A methionine on a helix of the target sits at the heart of this site, with several nanobody side chains gathered around it. The target is the guanine nucleotide exchange factor MSS4 homolog from Gamasina.

Here is its sequence: MSTEIVRDGKNKFQIQCPHCSSRILCEQTGAYLKQEMQVPKPDCVEETFETLEEFWKVESLMTFENIGMTKPSPSGVRYLTCCDCERGPLGIFDSPNDTAFVAIARVKNEPDSK

And here is our starting nanobody: QVQLVESGGGLVQAGGSLRLSCAASRRTDGIEERAWFRQAPGKEREFVAKIKLSDDGTTYGDSVKGRFTISRDKGKNTVYLQMDSLKPEDTAVYYCAALRLEPTETIYRVIVYWGQGTQVTVSS

Predicted structure:
Amino acid sequence: MSTEIVRDGKNKFQIQCPHCSSRILCEQTGAYLKQEMQVPKPDCVEETFETLEEFWKVESLMTFENIGMTKPSPSGVRYLTCCDCERGPLGIFDSPNDTAFVAIARVKNEPDSK
Amino acid sequence: QVQLVESGGGLVQAGGSLRLSCAASRRTDGIEERAWFRQAPGKEREFVAKIKLSDDGTTYGDSVKGRFTISRDKGKNTVYLQMDSLKPEDTAVYYCAALRLEPTETIYRVIVYWGQGTQVTVSS
Repeated sequence: MSTEIVRDGKNKFQIQCPHCSSRILCEQTGAYLKQEMQVPKPDCVEETFETLEEFWKVESLMTFENIGMTKPSPSGVRYLTCCDCERGPLGIFDSPNDTAFVAIARVKNEPDSK
Repeated sequence: QVQLVESGGGLVQAGGSLRLSCAASRRTDGIEERAWFRQAPGKEREFVAKIKLSDDGTTYGDSVKGRFTISRDKGKNTVYLQMDSLKPEDTAVYYCAALRLEPTETIYRVIVYWGQGTQVTVSS
């Protein structure tokens, strides 16, 4: 994995919604984390999962410029969404620890060229 | 809908104490958490303390743990930050914040309200 998106262990650039480009996180507000987690596939009729391995860890929901979450799944787990366009899942919310994990594969991690 | 106003900032000598207040102007219905953040010149905004309104559970940033205490007055919609054993490194603008979960048809939006900030300066 290229580290061109990480500086001092945090996101080098602002993080944006891949669907509407709304700003999710400012620079240097999410901590890079490599850890396997099960995240639902987007736009699937039935809930199906894939394993993702890279995340921005965010310790407080108040850190986000823009974020939403699903209602709890039958298992009680919540997933992150874009607040503006309501699309996702962009990641996982761990309610017991009040911690969010933004999946690097599900967001824009670099500025658009020009 | 929710306006937050901080007060109690000022100049204090190292080792001293200050108490900040954050009053909410109106309804606090739907507010899940209240918090304090701070930002020193040239640094990123830093989490200081939060309190969950459901159970009064508190969480503190490592740099202030044991020295700062967050509390609230349920009747006045006011949150306090008691700052003891102040150090020059605590010099910053302190902001209060409130977190609301706003339901839509499909999701919950995370809405954060911020106050204007109050300056705290700790001299040696």

Every structure and effect on binding that follows is computed, not measured in a laboratory. Numbering runs sequentially along each chain, without an antibody scheme.

That methionine is the target's M62, surrounded by binder A35, F37, L99 and V112. Nearby, the binder's CDR3 follows a target loop, with Y108 and V110 making backbone hydrogen bonds to the loop's M69 and I67. Binder K50 adds a salt bridge to target D98.

## Mutant 1

We begin in CDR3 with I107→L/Y108→T/R109→T, and predicted binding is about the same. The leucine keeps target E86 but lets go of T81, while T108 retains its backbone bond and hydrogen-bonds to target R78. Binder V110 loses its backbone bond, and K52 takes over the salt bridge from K50. Gains and losses may cancel, and we keep the starting design.

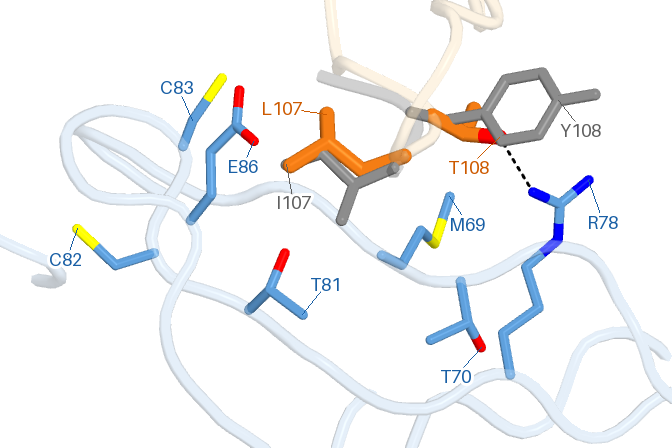
Y108→T and I107→L near target M69, R78, T81 and E86, with old side chains gray, new ones orange and target residues blue. Here and below, any dashes link polar atoms that lie close in one sampled model; some don't hold up in repeat predictions, and the text doesn't count them.

## Mutant 2

E33→D/R109→P is predicted to bind more weakly. In CDR1, the shorter acid still sits near the like charge of target D98, and the proline rests on target C83 as the arginine did. The contacts don't explain the decline.

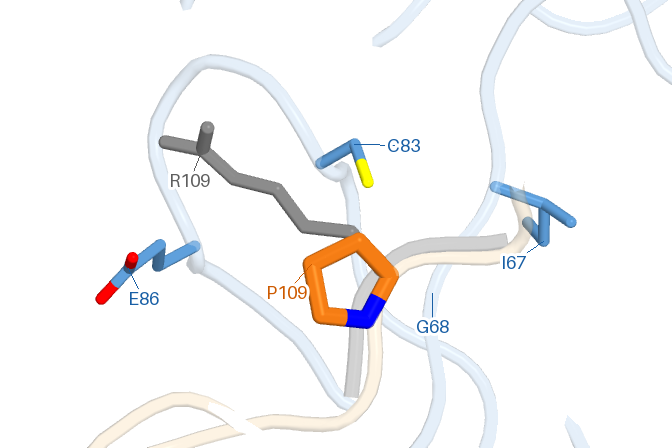
R109→P beside target I67, G68, C83 and E86.

## Mutant 3

With T104→L/R109→K, predicted binding hardly moves. Either residue at 104 only grazes target E86, and lysine preserves both the positive charge and the contact with target C83.

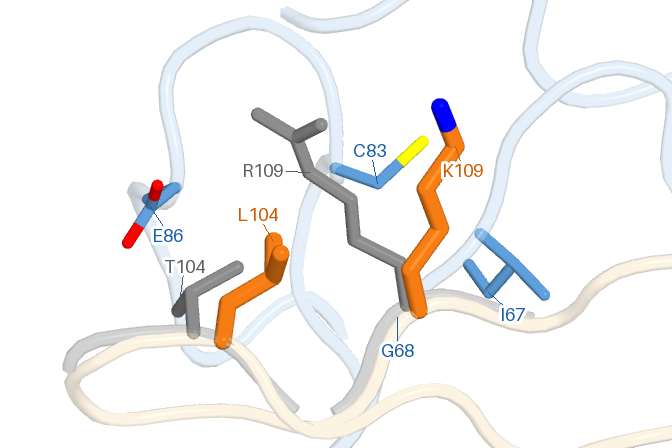
R109→K and T104→L near target C83 and E86.

## Mutant 4

Next comes K50→L/L101→V, predicted to bind about as tightly as the start. In CDR2, leucine replaces the salt bridge to target D98 with simple packing, suggesting that this charge pair is dispensable here. Position 101 loses a faint contact with target M69, while binder Y108 picks up target R78.

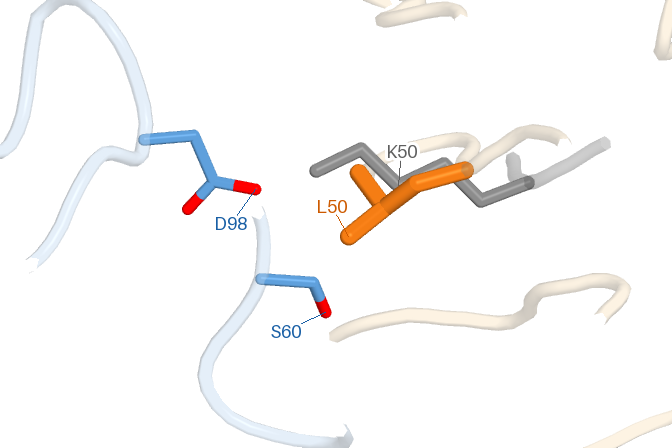
K50→L beside target S60 and D98.

## Mutant 5

For R34→H/A97→T/I107→H, the prediction is weaker binding. Positions 34 and 97 stay at the fringe of target M62, which binder E33 now touches. The histidine at 107 keeps target T81 but trades E86 for M69 and T70, and binder T106 loses its hydrogen bond to target E86. A polar ring may suit 107 poorly, though three swaps share this result.

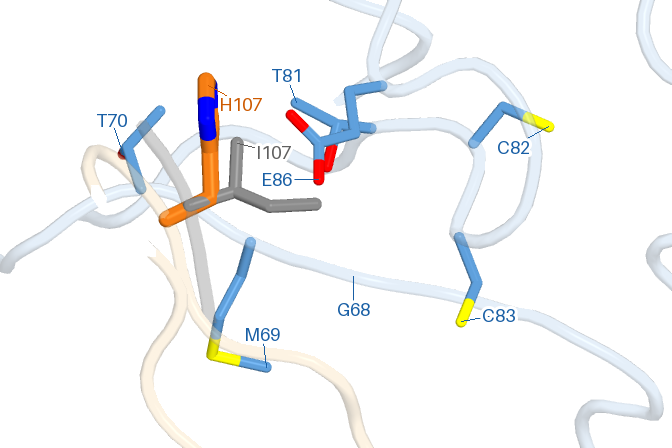
I107→H among target M69, T70, T81 and E86.

## Mutant 6

R34→V/T104→D leaves predicted binding essentially unchanged. The valine, like the arginine, only brushes target M62. The aspartate brings a like charge near target E86, and binder T106 loses its hydrogen bond there, so this edge of the interface seems forgiving.

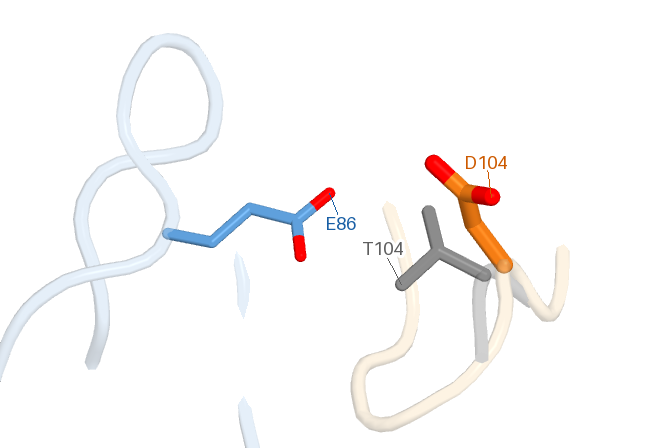
T104→D next to target E86.

## Mutant 7

Still working from the start, we try E33→D/L99→I/I107→T, which is predicted to bind far more weakly. Position 33 stays near target D98, and 99 stays on target L61 and M62. The clear change is at 107, where threonine leaves target T81 and E86 for M69. Losing hydrophobic bulk there is a plausible cost, but E33→D has now appeared in two weakened mutants and may contribute.

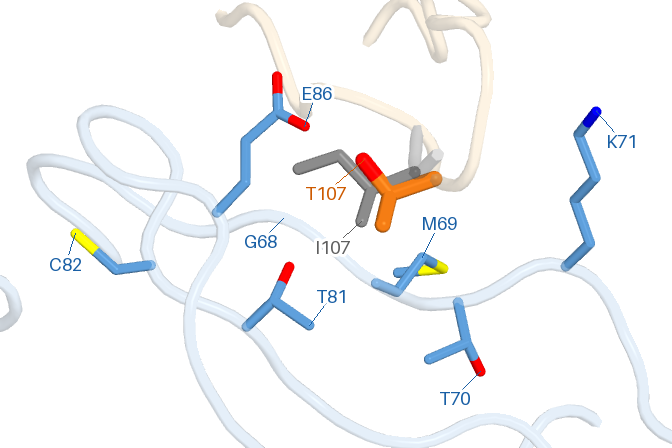
I107→T near target M69, T81 and E86.

## Mutant 8

I107→F/R109→K/V112→T is predicted to bind more tightly and becomes the best design so far. The phenylalanine lies against target E86 without the old T81 contact, K109 stays on target C83, and T112 stays on target M62. Framework E44 gains target C26, while binder T106 loses its hydrogen bond. Since R109→K was part of a neutral mutant earlier, the larger ring or the threonine is the likelier cause. All three swaps carry forward.

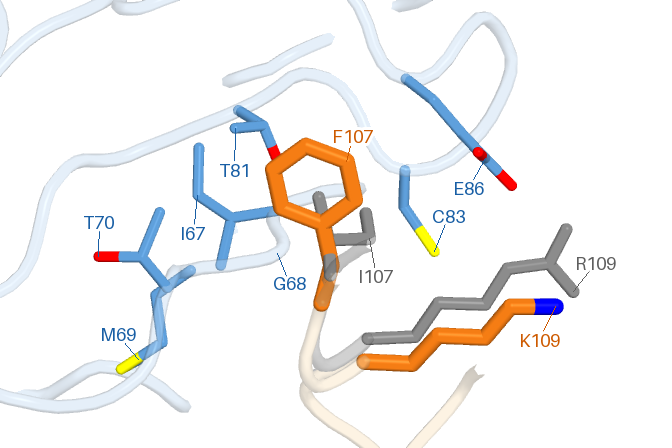
I107→F and R109→K with target T81, C83 and E86.

## Mutant 9

On this new background, K52→N/Y108→H/V110→L is predicted to bind much more weakly. Position 52 goes from grazing target S95 to hydrogen-bonding with target D98, and H108 keeps the tyrosine's contacts while adding a bond to target R78. But the leucine spreads onto target G68 and loses the backbone bond to I67, and binder E44 leaves target C26. Perhaps 110 has little room to spare, and new hydrogen bonds cannot compensate.

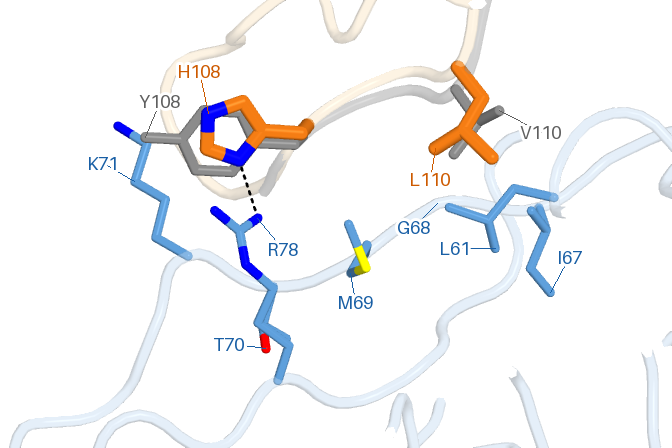
Y108→H and V110→L near target L61, I67, M69 and R78.

## Mutant 10

Now take A35→V/K109→M, for which far weaker binding is predicted. The alanine sat against target M62 and the lysine against target C83, but the mutant cannot be placed reliably, so we have no new contacts to read. Crowding of the target methionine by valine is only a guess.

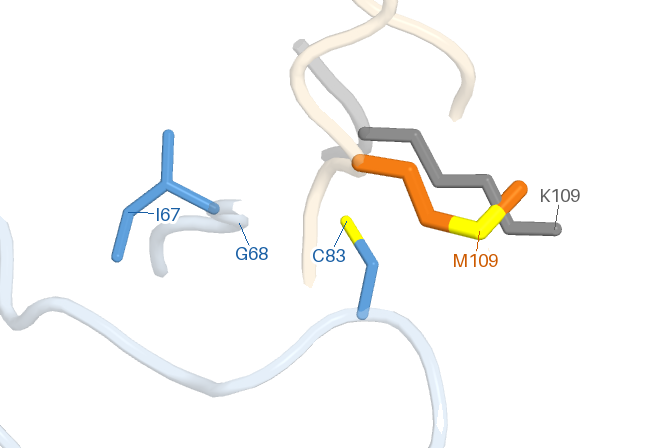
K109→M with target I67, G68 and C83.

## Mutant 11

Y108→N/V110→M is also predicted to bind far more weakly. Both original residues made backbone bonds to the target loop, and no trustworthy arrangement of the complex emerges after the swaps. A longer side chain at 110 is again a suspect, as is losing the ring that rested on target K71.

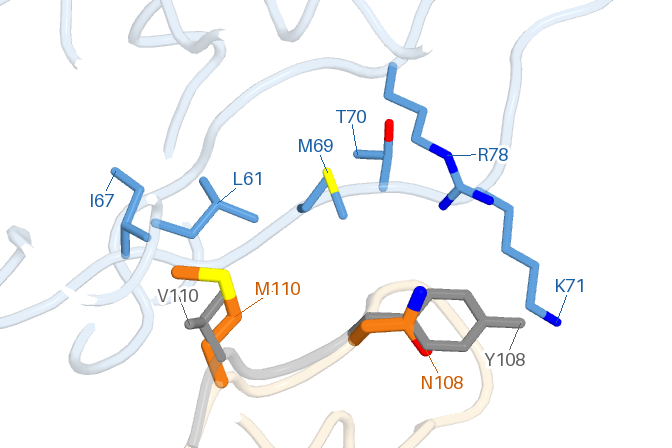
V110→M and Y108→N with target L61, I67, M69 and K71.

## Mutant 12

With E105→P/V110→P, the nanobody is predicted to bind more tightly, and we keep both swaps. Position 105 has no lasting target contact before or after. P110 still nestles against target L61 and I67, although the backbone bond is gone; proline has no amide hydrogen to donate.

Elsewhere, binder E33 gains a hydrogen bond to target S60 and packing on M62, binder K52 forms a salt bridge with target D98, and binder F37 leaves target T63. The prolines may stiffen CDR3 in a useful shape, though we cannot separate their effects.

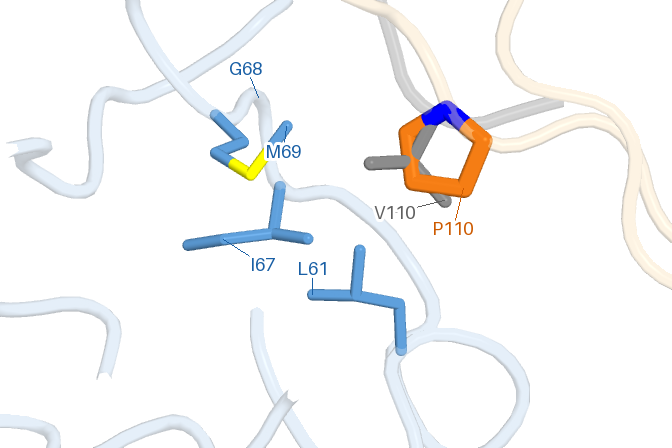
V110→P beside target L61 and I67.

## Mutant 13

T106→Y/T112→F is predicted to bind much more weakly than the best design so far. The tyrosine gives up faint contacts with target T70 and E86. The phenylalanine reaches target L61 as well as M62, and the neighbors rearrange: binder W114 and F37 gain target M62 and T63 respectively, while binder A35 loses target M62 and binder P110 loses target L61. The large ring may be prying apart a snug fit.

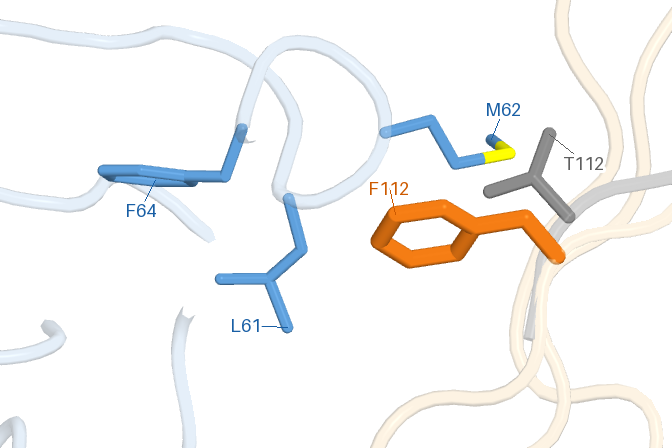
T112→F near target L61, M62 and F64.

## Mutant 14

Predicted binding holds steady with T59→S/Y108→F, and neither swap is kept. In CDR2, serine loosens the contact with target E59. The phenylalanine retains the backbone bond to target M69 and the packing on K71, and now leans on M69 too. The tyrosine's hydroxyl appears to matter little.

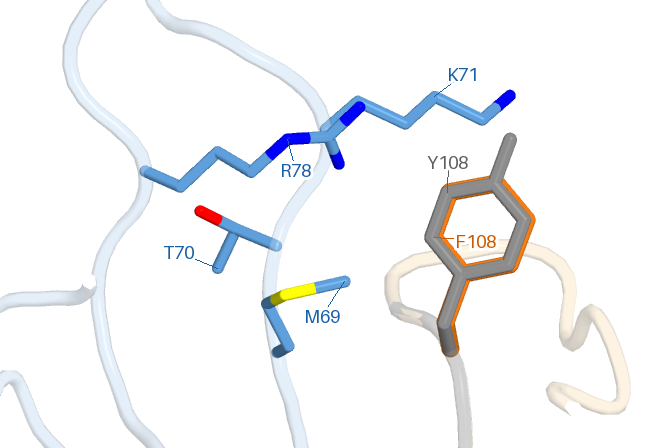
Y108→F beside target M69, K71 and R78.

## Mutant 15

R34→M/R100→F is predicted to bind more tightly, making it the best design so far. Position 34 still only skims target M62, and 100 has no stable target contact either way, so the contacts offer no explanation. An indirect effect on the binder's loops is possible.

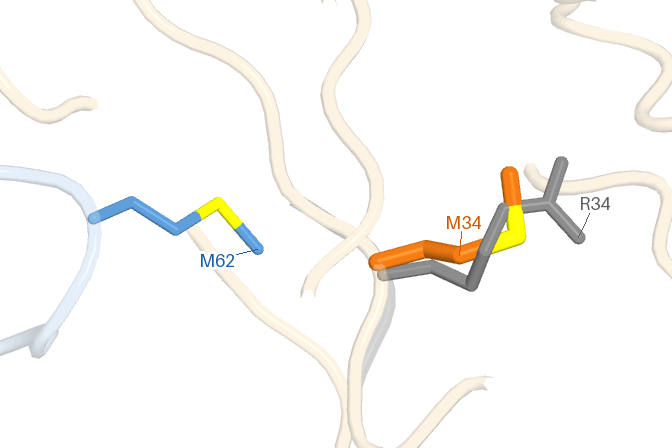
R34→M next to target M62.

## Mutant 16

For K50→Y/A98→I/T106→Q, binding is predicted to be far weaker. The tyrosine rests on target S60, giving up the lysine's salt bridge to target D98 and its hydrogen bonds to the backbone of target E59 and D98. Binder positions 98 and 106 remain marginal contacts. The nanobody shifts, taking its E33 off target M62 and its E44 off target E27. Because leucine was tolerated at 50 earlier, added bulk at 50 or 98 may matter more than the lost charge.

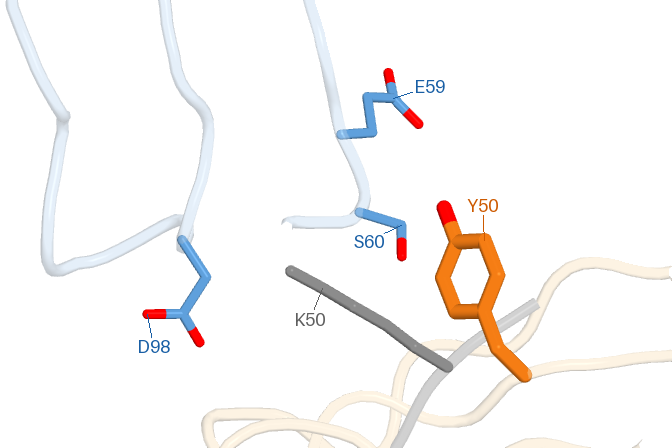
K50→Y with target E59, S60 and D98.

## What this target wants

The best design overall is mutant 15, which carries R34→M/R100→F/E105→P/I107→F/R109→K/V110→P/V112→T and is predicted to bind far more tightly than the start, with a confidently modelled interface.

Its sequence is: QVQLVESGGGLVQAGGSLRLSCAASRRTDGIEEMAWFRQAPGKEREFVAKIKLSDDGTTYGDSVKGRFTISRDKGKNTVYLQMDSLKPEDTAVYYCAALFLEPTPTFYKPITYWGQGTQVTVSS

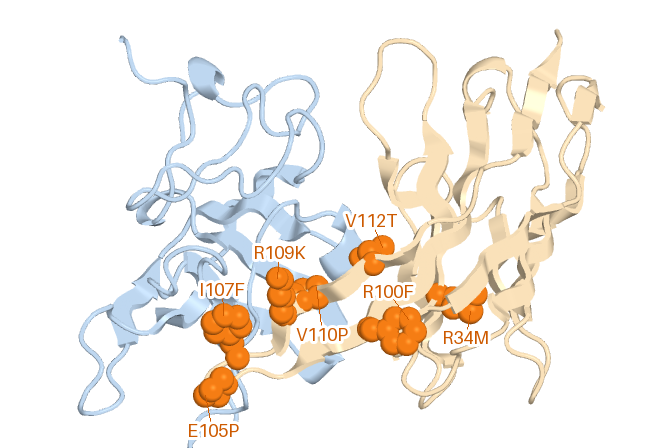
The final complex, with the target pale blue, the binder pale orange and side chains that differ from the start as orange spheres.

So we return to target M62. The predictions favor enclosing it with binder E33, A35, F37, A97, L99 and T112, keeping 35 and 112 small. Along CDR3, they favor a sizeable hydrophobic residue at 107, where phenylalanine finally spans target G68, T70, T81, C83 and E86. Position 108 supplies a backbone bond to target M69 and accepts tyrosine, phenylalanine or threonine, while lysine serves at 109 against target C83. At 110, compact proline or valine suits target L61 and I67. Binder K50 and K52 pair with target D98, although the charge at 50 looks replaceable.

The predictions disfavor polar residues at 107, longer chains at 110, aspartate at 33 and extra bulk at 35, 50 or 112, with the caveat that each of these swaps came with others. Above all, they favor a close fit around the target's methionine and neighboring loop over simply adding hydrogen bonds.